# Substitutions in a minibinder against a DUF1643 protein

The target is a DUF1643 domain-containing protein from Rhodobacterales.

Target sequence: MLQPVLNQHDPGGRRMIRLPDGVVSDAEFSEDQRFRQKLMRDWTPEGRESRTILWIGMNPSTANINFNDPSCHREFLFSRQWGYTRYLKGNILDYRATRPRDIPRDLGAARTPRNLEAIMEMADDAECVVIAHGNMLKRHQPAIDDVLRVVAQNRVPMFCLGQTGKGFPRHVLTVPADVQLQRLAMLEP

Starting minibinder, 65 residues: MPRFSPRDFLYRSPEARRIWRALRRRLRAAGPDMSDEEFAALARRALSKVDPDLVDYLLSMFEPF

The two are predicted to dock like this:
């Protein structure tokens, strides 16, 4: 059975945040628009070197080339504050869903083979990666492991925003504005 | 406490960043044929005089999660 396309998620029923003037954007969606493999924002000043950061979340929500959702907006603000000039976003699962319960239970339906390839391409472009997917279900662990493996093989520096009570990297919306980053391999003091 | 934040990588010298990018390209080109020991030796040779703190960080990335 074909899962409904999440075009029924109402961006107007969620906080949609306009990008600042002059930000260049791009995105990669599946043909049926059910999946988003890549999102890009670039605010590098003319004539300056691009400084790229990659964020990894759980799954895409409503952000597109014109608007951020709350998570992507906060990632953009952190990235700009830290001095990066280009933002890339990938996800453990590339299935678009505003609510986690709307993600297909079957892992093969919740992600495409293109997702890992896209993450490898973005990691090649990034100076560092922040893993910030939050709590996820046991059935999602193979997808988490796959993403962490391909990023680690790239040797790009990997960080997180701390650890949840269940031992997952904290979600970007759950941290204070002055959060201290941790190396992913050392999630404890 | 973390030794390197995402901001700390912005402050590496242009020479260190060029060498770092070249090392990553060589690792990707070699694929499974370059051992962790071989990469460590290459990184020390290429970066130790330029940015020894970056070498220490790169070598720590060989540990599993």
């Amino acid at each position: 059975m074909l899962q409904p396309v999440l075009n029924q998620h109402d961006p107007g029923g969620r906080r949609m945040i306009r990008l600042p003037d002059g930000v260049v954007s791009d995105a990669e969606f599946s043909e049926d628009q059910r999946f988003r493999q890549k999102l890009m924002r670039d605010w590098t000043p003319e004539g300056r070197e691009s400084r790229t950061i990659l964020w990894i979340g759980m799954n895409p929500s409503t952000a597109n080339i014109n608007f951020n959702d709350p998570s992507c907006h906060r990632e953009f603000l952190f990235s700009r504050q830290w001095g990066y000039t280009r933002y890339l976003k990938g996800n453990i699962l590339d299935y678009r869903a505003t609510r986690p319960r709307d993600i297909p239970r079957d892992l093969g339906a919740a992600r495409t083979p293109r997702n890992l390839e896209a993450i490898m391409e973005m990691a090649d472009d990034a100076e560092c990666v922040v893993i910030a997917h939050g709590n996820m279900l046991k059935r999602h662990q193979p997808a988490i492991d796959d993403v962490l493996r391909v990023v680690a093989q790239n040797r790009v520096p990997m960080f997180c925003l701390g650890q949840t009570g269940k031992g997952f990297p904290r979600h970007v919306l759950t941290v204070p504005a002055d959060v201290q980053l941790q190396r992913l391999a050392m999630l404890e003091p | 406490m973390p030794r390197f934040s995402p901001r700390d990588f912005l402050y590496r010298s242009p020479e260190a960043r060029r060498i770092w990018r070249a090392l990553r390209r060589r690792l990707r080109a070699a694929g499974p044929d370059m051992s962790d020991e071989e990469f460590a030796a290459l990184a020390r040779r290429a970066l130790s005089k330029v940015d020894p703190d970056l070498v220490d960080y790169l070598l720590s990335m060989f540990e599993p999660f």

Every structure and every verdict on binding here comes from a computed interface, not from a measurement.

## F4M+L10I+D36G

Against the starting design, F4M+L10I+D36G is computed to be unfavorable. Beforehand, binder loop residue F4 grazes target F159, L10 rests against target R51, G83 and Y84, and D36 in helix 2 forms a salt bridge with target R155. The mutant cannot be placed reliably, so its contacts are unknown. Glycine removes the bridging charge and may loosen the helix, but its effect cannot be separated from the other two.

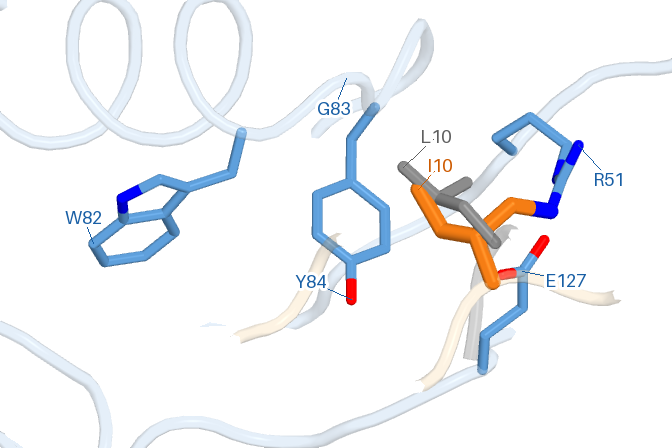
Binder L10I is shown near target R51, G83 and Y84, with the old side chain gray, the new one orange and target residues blue. Dashes in these pictures mark polar contacts in a single prediction; the text follows the consensus of the predictions, so the two can differ.

## M61F

M61F is computed to be roughly neutral, and the starting sequence remains the working design. M61, in binder helix 3, lies against target R155, V156 and P157. Phenylalanine keeps the position nonpolar, which may be why it is tolerated, though no dependable model shows where the ring sits.

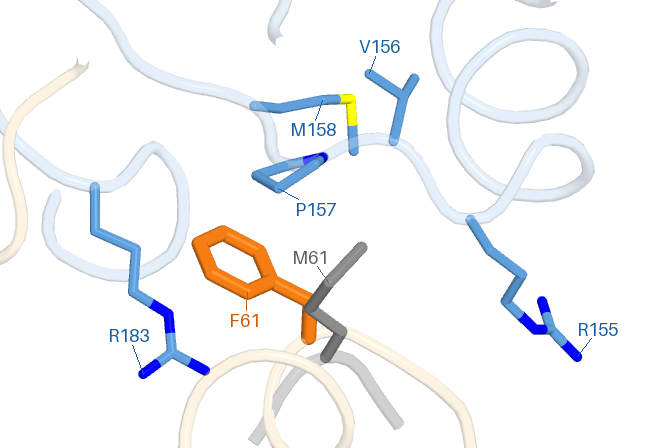
Binder M61F appears with target R155, V156, P157, M158 and R183.

## M61K

Lysine at the same position, M61K, is computed to be unfavorable. The mutant's placement is uncertain, but the surface that methionine covers, target V156, P157 and part of R155, offers little to a cation. Since phenylalanine is tolerated, the likely cost is a positive charge on a largely nonpolar patch beside an arginine.

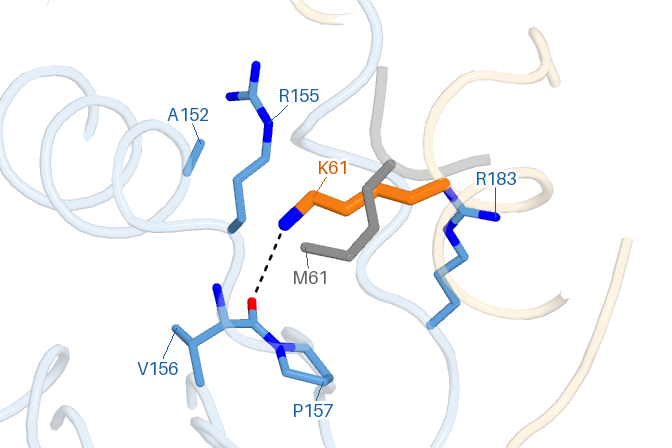
Target A152, R155, V156, P157 and R183 are drawn around binder M61K.

## S5V

The loop substitution S5V is computed to be unfavorable. Binder S5 only brushes target F159, and the mutant has no well-defined binding geometry. So faint a contact does not explain the result.

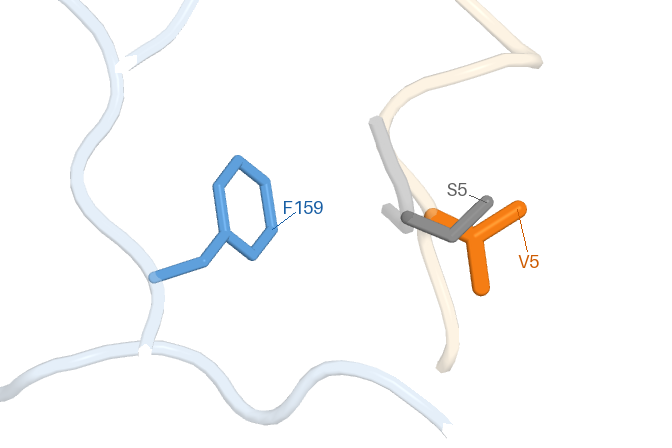
Binder S5V is shown beside target F159.

## P2S

P2S makes essentially no computed difference and is not kept. Near the binder's N-terminus, P2 has a marginal contact with target L181, while serine has no lasting partner. There seems to be little here to lose.

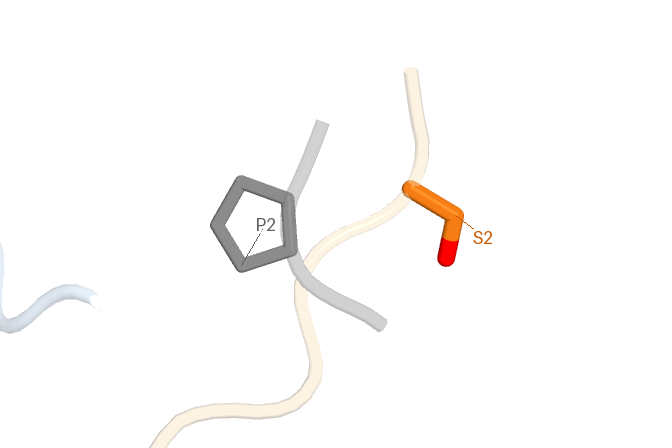
Binder P2S is shown with the old binder laid onto the new pose and no target residue near enough to draw.

## R24A

Shortening a helix 1 side chain with R24A is computed to be unfavorable. Binder R24 hydrogen-bonds to target N154 and to the backbone of target A123 and A126, and leans on target V156. The mutant gives no trustworthy complex, but alanine has neither the reach nor the side-chain donors for those bonds, and their loss is the probable cause.

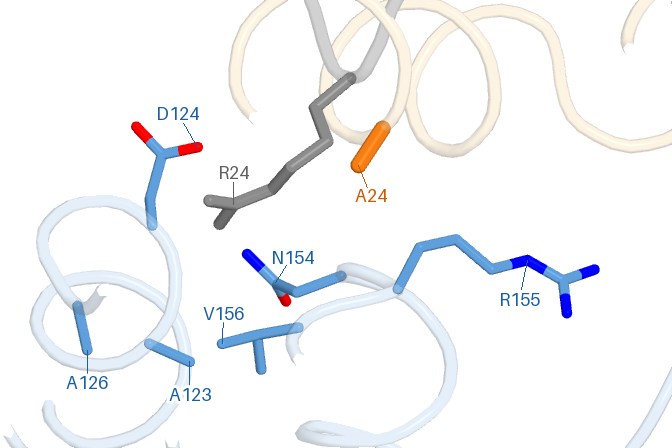
Binder R24A is drawn among target A123, A126, N154 and V156.

## F4I+L10T+R17Q

F4I+L10T+R17Q is computed to be favorable and becomes the working design. Binder I4 lightly touches target F159, as F4 does, and also L181. T10 gives up leucine's packing against target R51, G83 and Y84 for a backbone hydrogen bond to R51. In helix 1, the old R17 pairs with target E49 but sits close to the like charge of target R51, whereas Q17 lies against target E127.

Elsewhere, binder R18 gains a salt bridge to target E49, binder R21 reaches target D125, and binder Y57 leaves target P157. Easing repulsion while keeping E49 paired is a plausible benefit, although no substitution is tested alone.

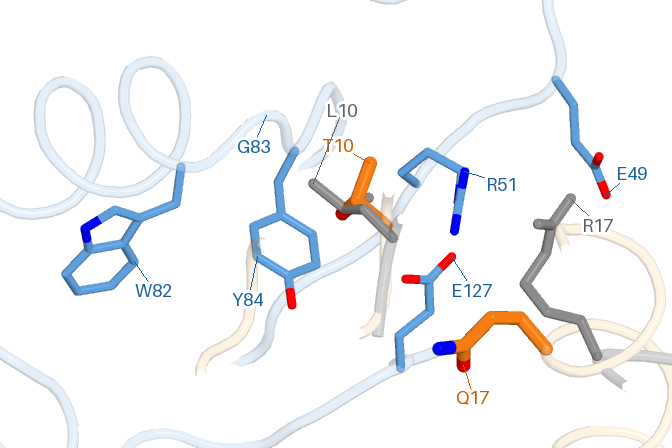
Binder L10T and R17Q appear with target E49, R51, G83, Y84 and E127.

## P14Y

On the new working design, P14Y is computed to be unfavorable. P14, in binder helix 1, makes only glancing contact with target E49 and R51, and the mutant cannot be positioned with confidence. The contacts give no clear reason, though proline may help set the start of the helix.

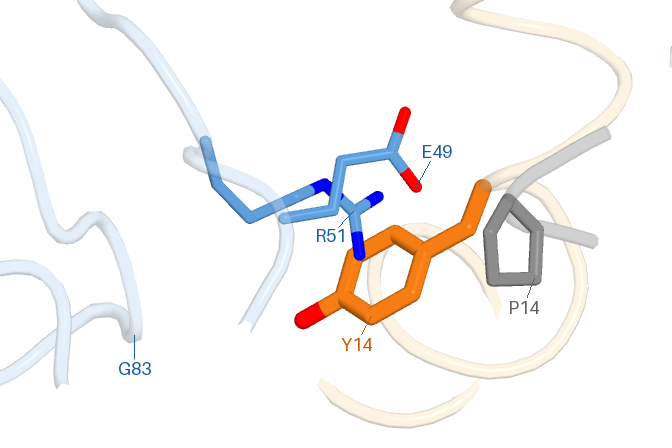
Binder P14Y, laid onto the earlier design's pose, is shown near target E49, R51 and G83.

## M61F+F62V+E63P

Together, M61F+F62V+E63P are computed to be favorable, and all three are carried forward. Binder M61 by now touches target P157 and R183; F61 keeps both and adds M158 and F159. In the following binder loop, F62 lies along target R155, while V62 has no persistent contact in this model. P63 meets target A152 and R155, where E63 has no stable partner. Binder L58 loses its contact with target P157.

The ring's wider nonpolar coverage looks useful, yet M61F alone is neutral in the starting design. The gain may therefore depend on the neighboring substitutions, perhaps through proline restraining the loop, or on those adopted earlier.

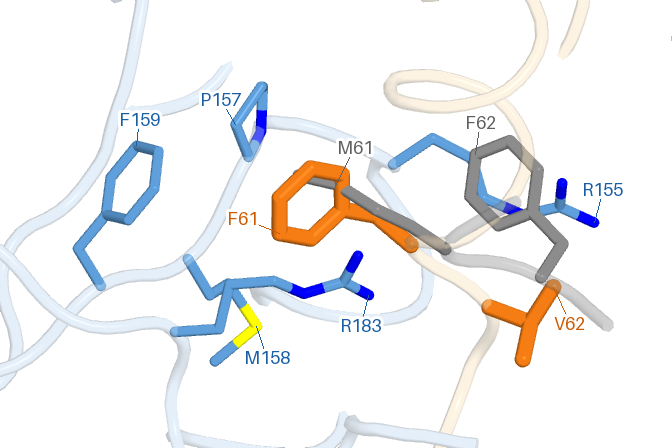
Binder M61F and F62V are shown with target R155, P157, M158, F159 and R183.

## R7T

The single substitution R7T is computed to be strongly favorable and joins the working design. In the binder's N-terminal loop, R7 has no consistent target contact, whereas T7 sits against target W82. Nearby, binder R3 meets target Q180, and binder I4 settles against target L181 with a hydrogen bond between their backbones. Contacts of binder Y57 with target R183 and binder F61 with target M158 are lost. A small neutral residue may let the loop lie closer to the target than a long charged one does.

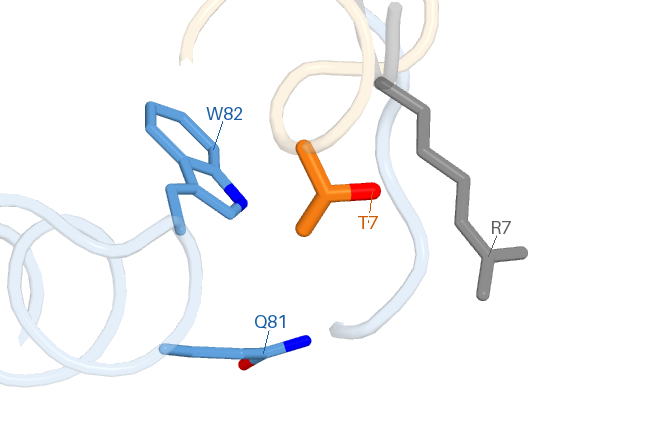
Target Q81 and W82 are drawn next to binder R7T.

## W20Q+R24L+V62L

W20Q+R24L+V62L is computed to be strongly unfavorable. In the working design, W20 in helix 1 hydrogen-bonds to the backbone of target R155, R24 bonds to target A123, A126 and N154, and V62 now touches target A152 and R155. No reliable arrangement emerges for the mutant. Leucine cannot supply arginine's hydrogen bonds, which fits the R24A result, but the other two substitutions may also contribute.

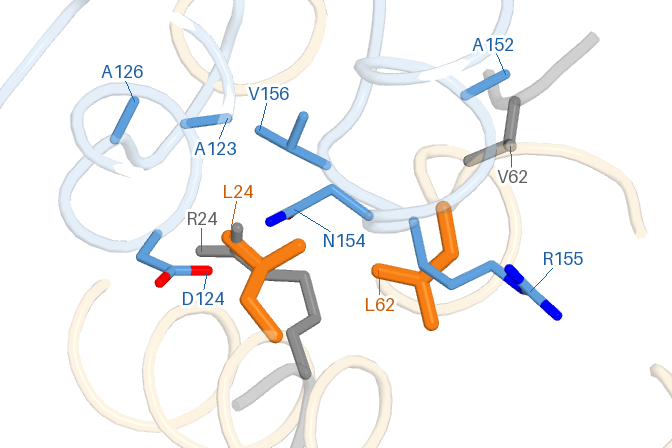
Binder R24L and V62L, laid onto the earlier design's pose, appear with target A123, A126, A152, N154 and R155.

## S5Q+F9Q+L27Q

Introducing three glutamines, S5Q+F9Q+L27Q, is computed to be unfavorable by a wide margin. Binder S5 only skims target Q180, but F9 in the same loop covers target C128, P157 and F159, and L27 in helix 1 rests on target R155. The new contacts are unresolved. Making two nonpolar contact residues polar probably costs packing, though the individual effects are unknown.

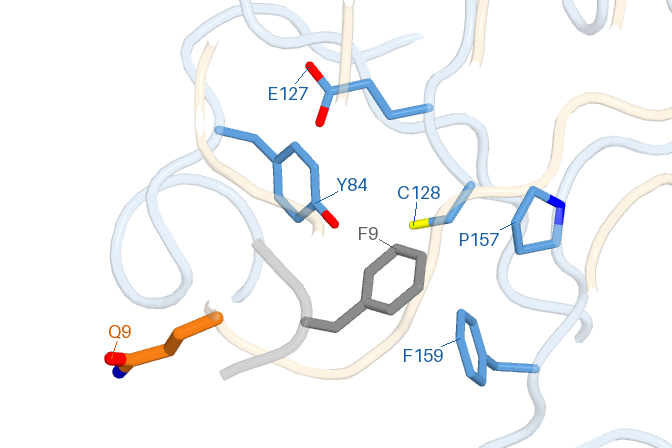
Binder F9Q is laid onto the earlier design's pose beside target C128, P157 and F159.

## A40L

A40L, in binder helix 2, is computed to be favorable and is kept. Neither alanine nor leucine has a sustained target contact here, so the effect appears indirect. Binder Y11 gains a hydrogen bond to the backbone of target E127, binder M1 moves from target R183 to M186, and binder I4 shifts its packing from target L181 and Q182 to R183. Leucine might fill out the binder's own core, but the contacts do not establish this.

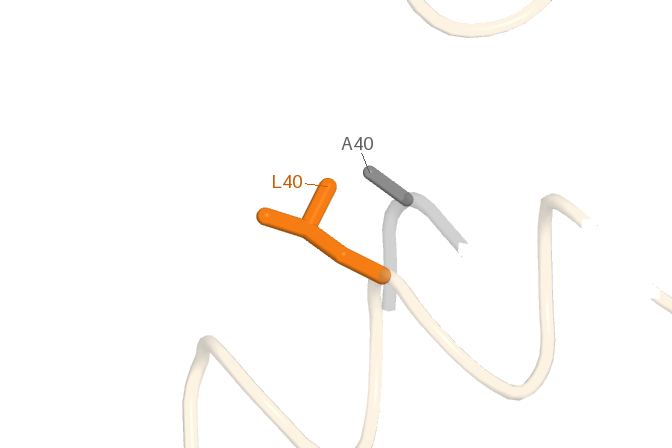
Binder A40L is shown with no target residue close enough to draw.

## R24T

The R24T mutant is computed to be strongly unfavorable. Binder R24 still bonds to target A123, A126 and N154 while lying along target N154, R155 and V156. The mutant's binding mode is uncertain. Threonine can form hydrogen bonds but is probably too short to span these partners, so polarity alone seems insufficient.

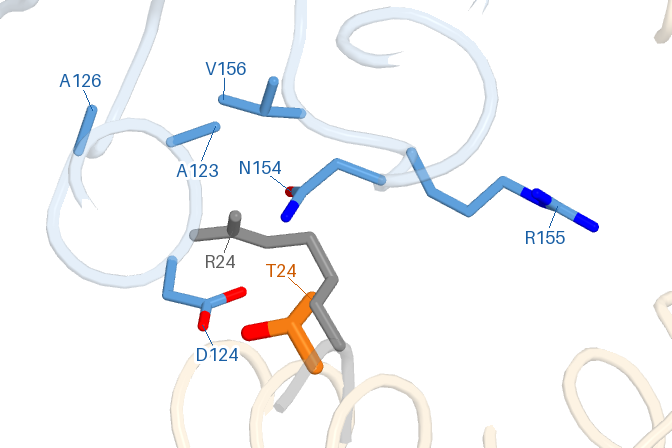
Binder R24T, laid onto the earlier design's pose, is drawn with target A123, A126, N154, R155 and V156.

## V62I

V62I is computed to be unfavorable, so valine stays. Binder I62 retains valine's contacts with target A152 and R155 and adds V156, but binder L59 loses contact with target R155. The extra bulk may displace neighboring packing, offsetting the added contact.

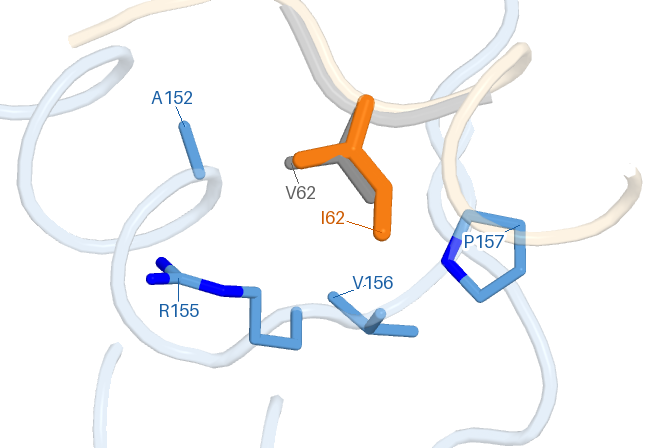
Binder V62I appears with target A152, R155, V156 and P157.

## F4I+R7T+L10T+R17Q+A40L+M61F+F62V+E63P

The best design overall carries these eight substitutions and is computed to be far more favorable than the start.

Final sequence: MPRISPTDFTYRSPEAQRIWRALRRRLRAAGPDMSDEEFLALARRALSKVDPDLVDYLLSFVPPF

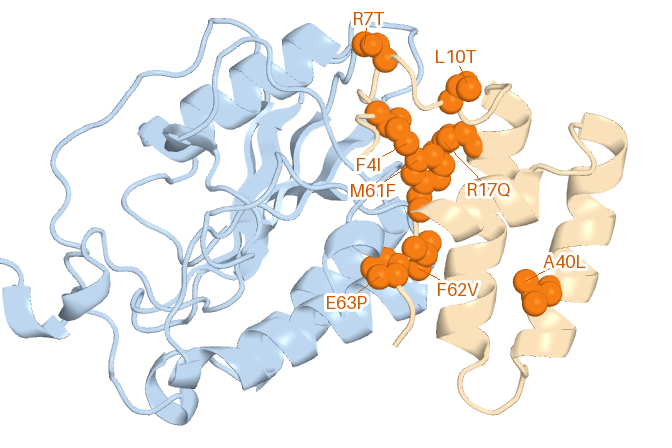
The whole final complex is shown with the target pale blue, the binder pale orange and side chains that differ from the start as orange spheres.

## What the predictions favor against this target

The predictions favor an arginine-rich face on binder helix 1. R24 has the clearest support: it bonds to target N154 and the A123 and A126 backbone, and every mutant replacing it fares worse. Binder R18, R21, R25 and R28 form modelled salt bridges with the target's acidic E49, D124 and D125, though none is tested by substitution. Neutral glutamine at binder position 17, where arginine lies near target R51, is favored as part of a combination.

The target's P157 and F159 patch suits nonpolar side chains, here binder F9 and F61. Target R155 is surrounded by binder W20, L27, F39, L59 and V62, with D36 pairing its charge. In the binder's N-terminal loop, threonine is much preferred to arginine at position 7. Its own contact with target W82 does not persist in the final model, but the backbone bond from binder I4 to target L181 does.

The predictions argue against shortening binder R24, placing lysine at 61, or enlarging V62 to isoleucine. They also disfavor S5V and P14Y, for unclear reasons, and the combinations that remove binder D36 or put glutamine in place of F9, W20 or L27.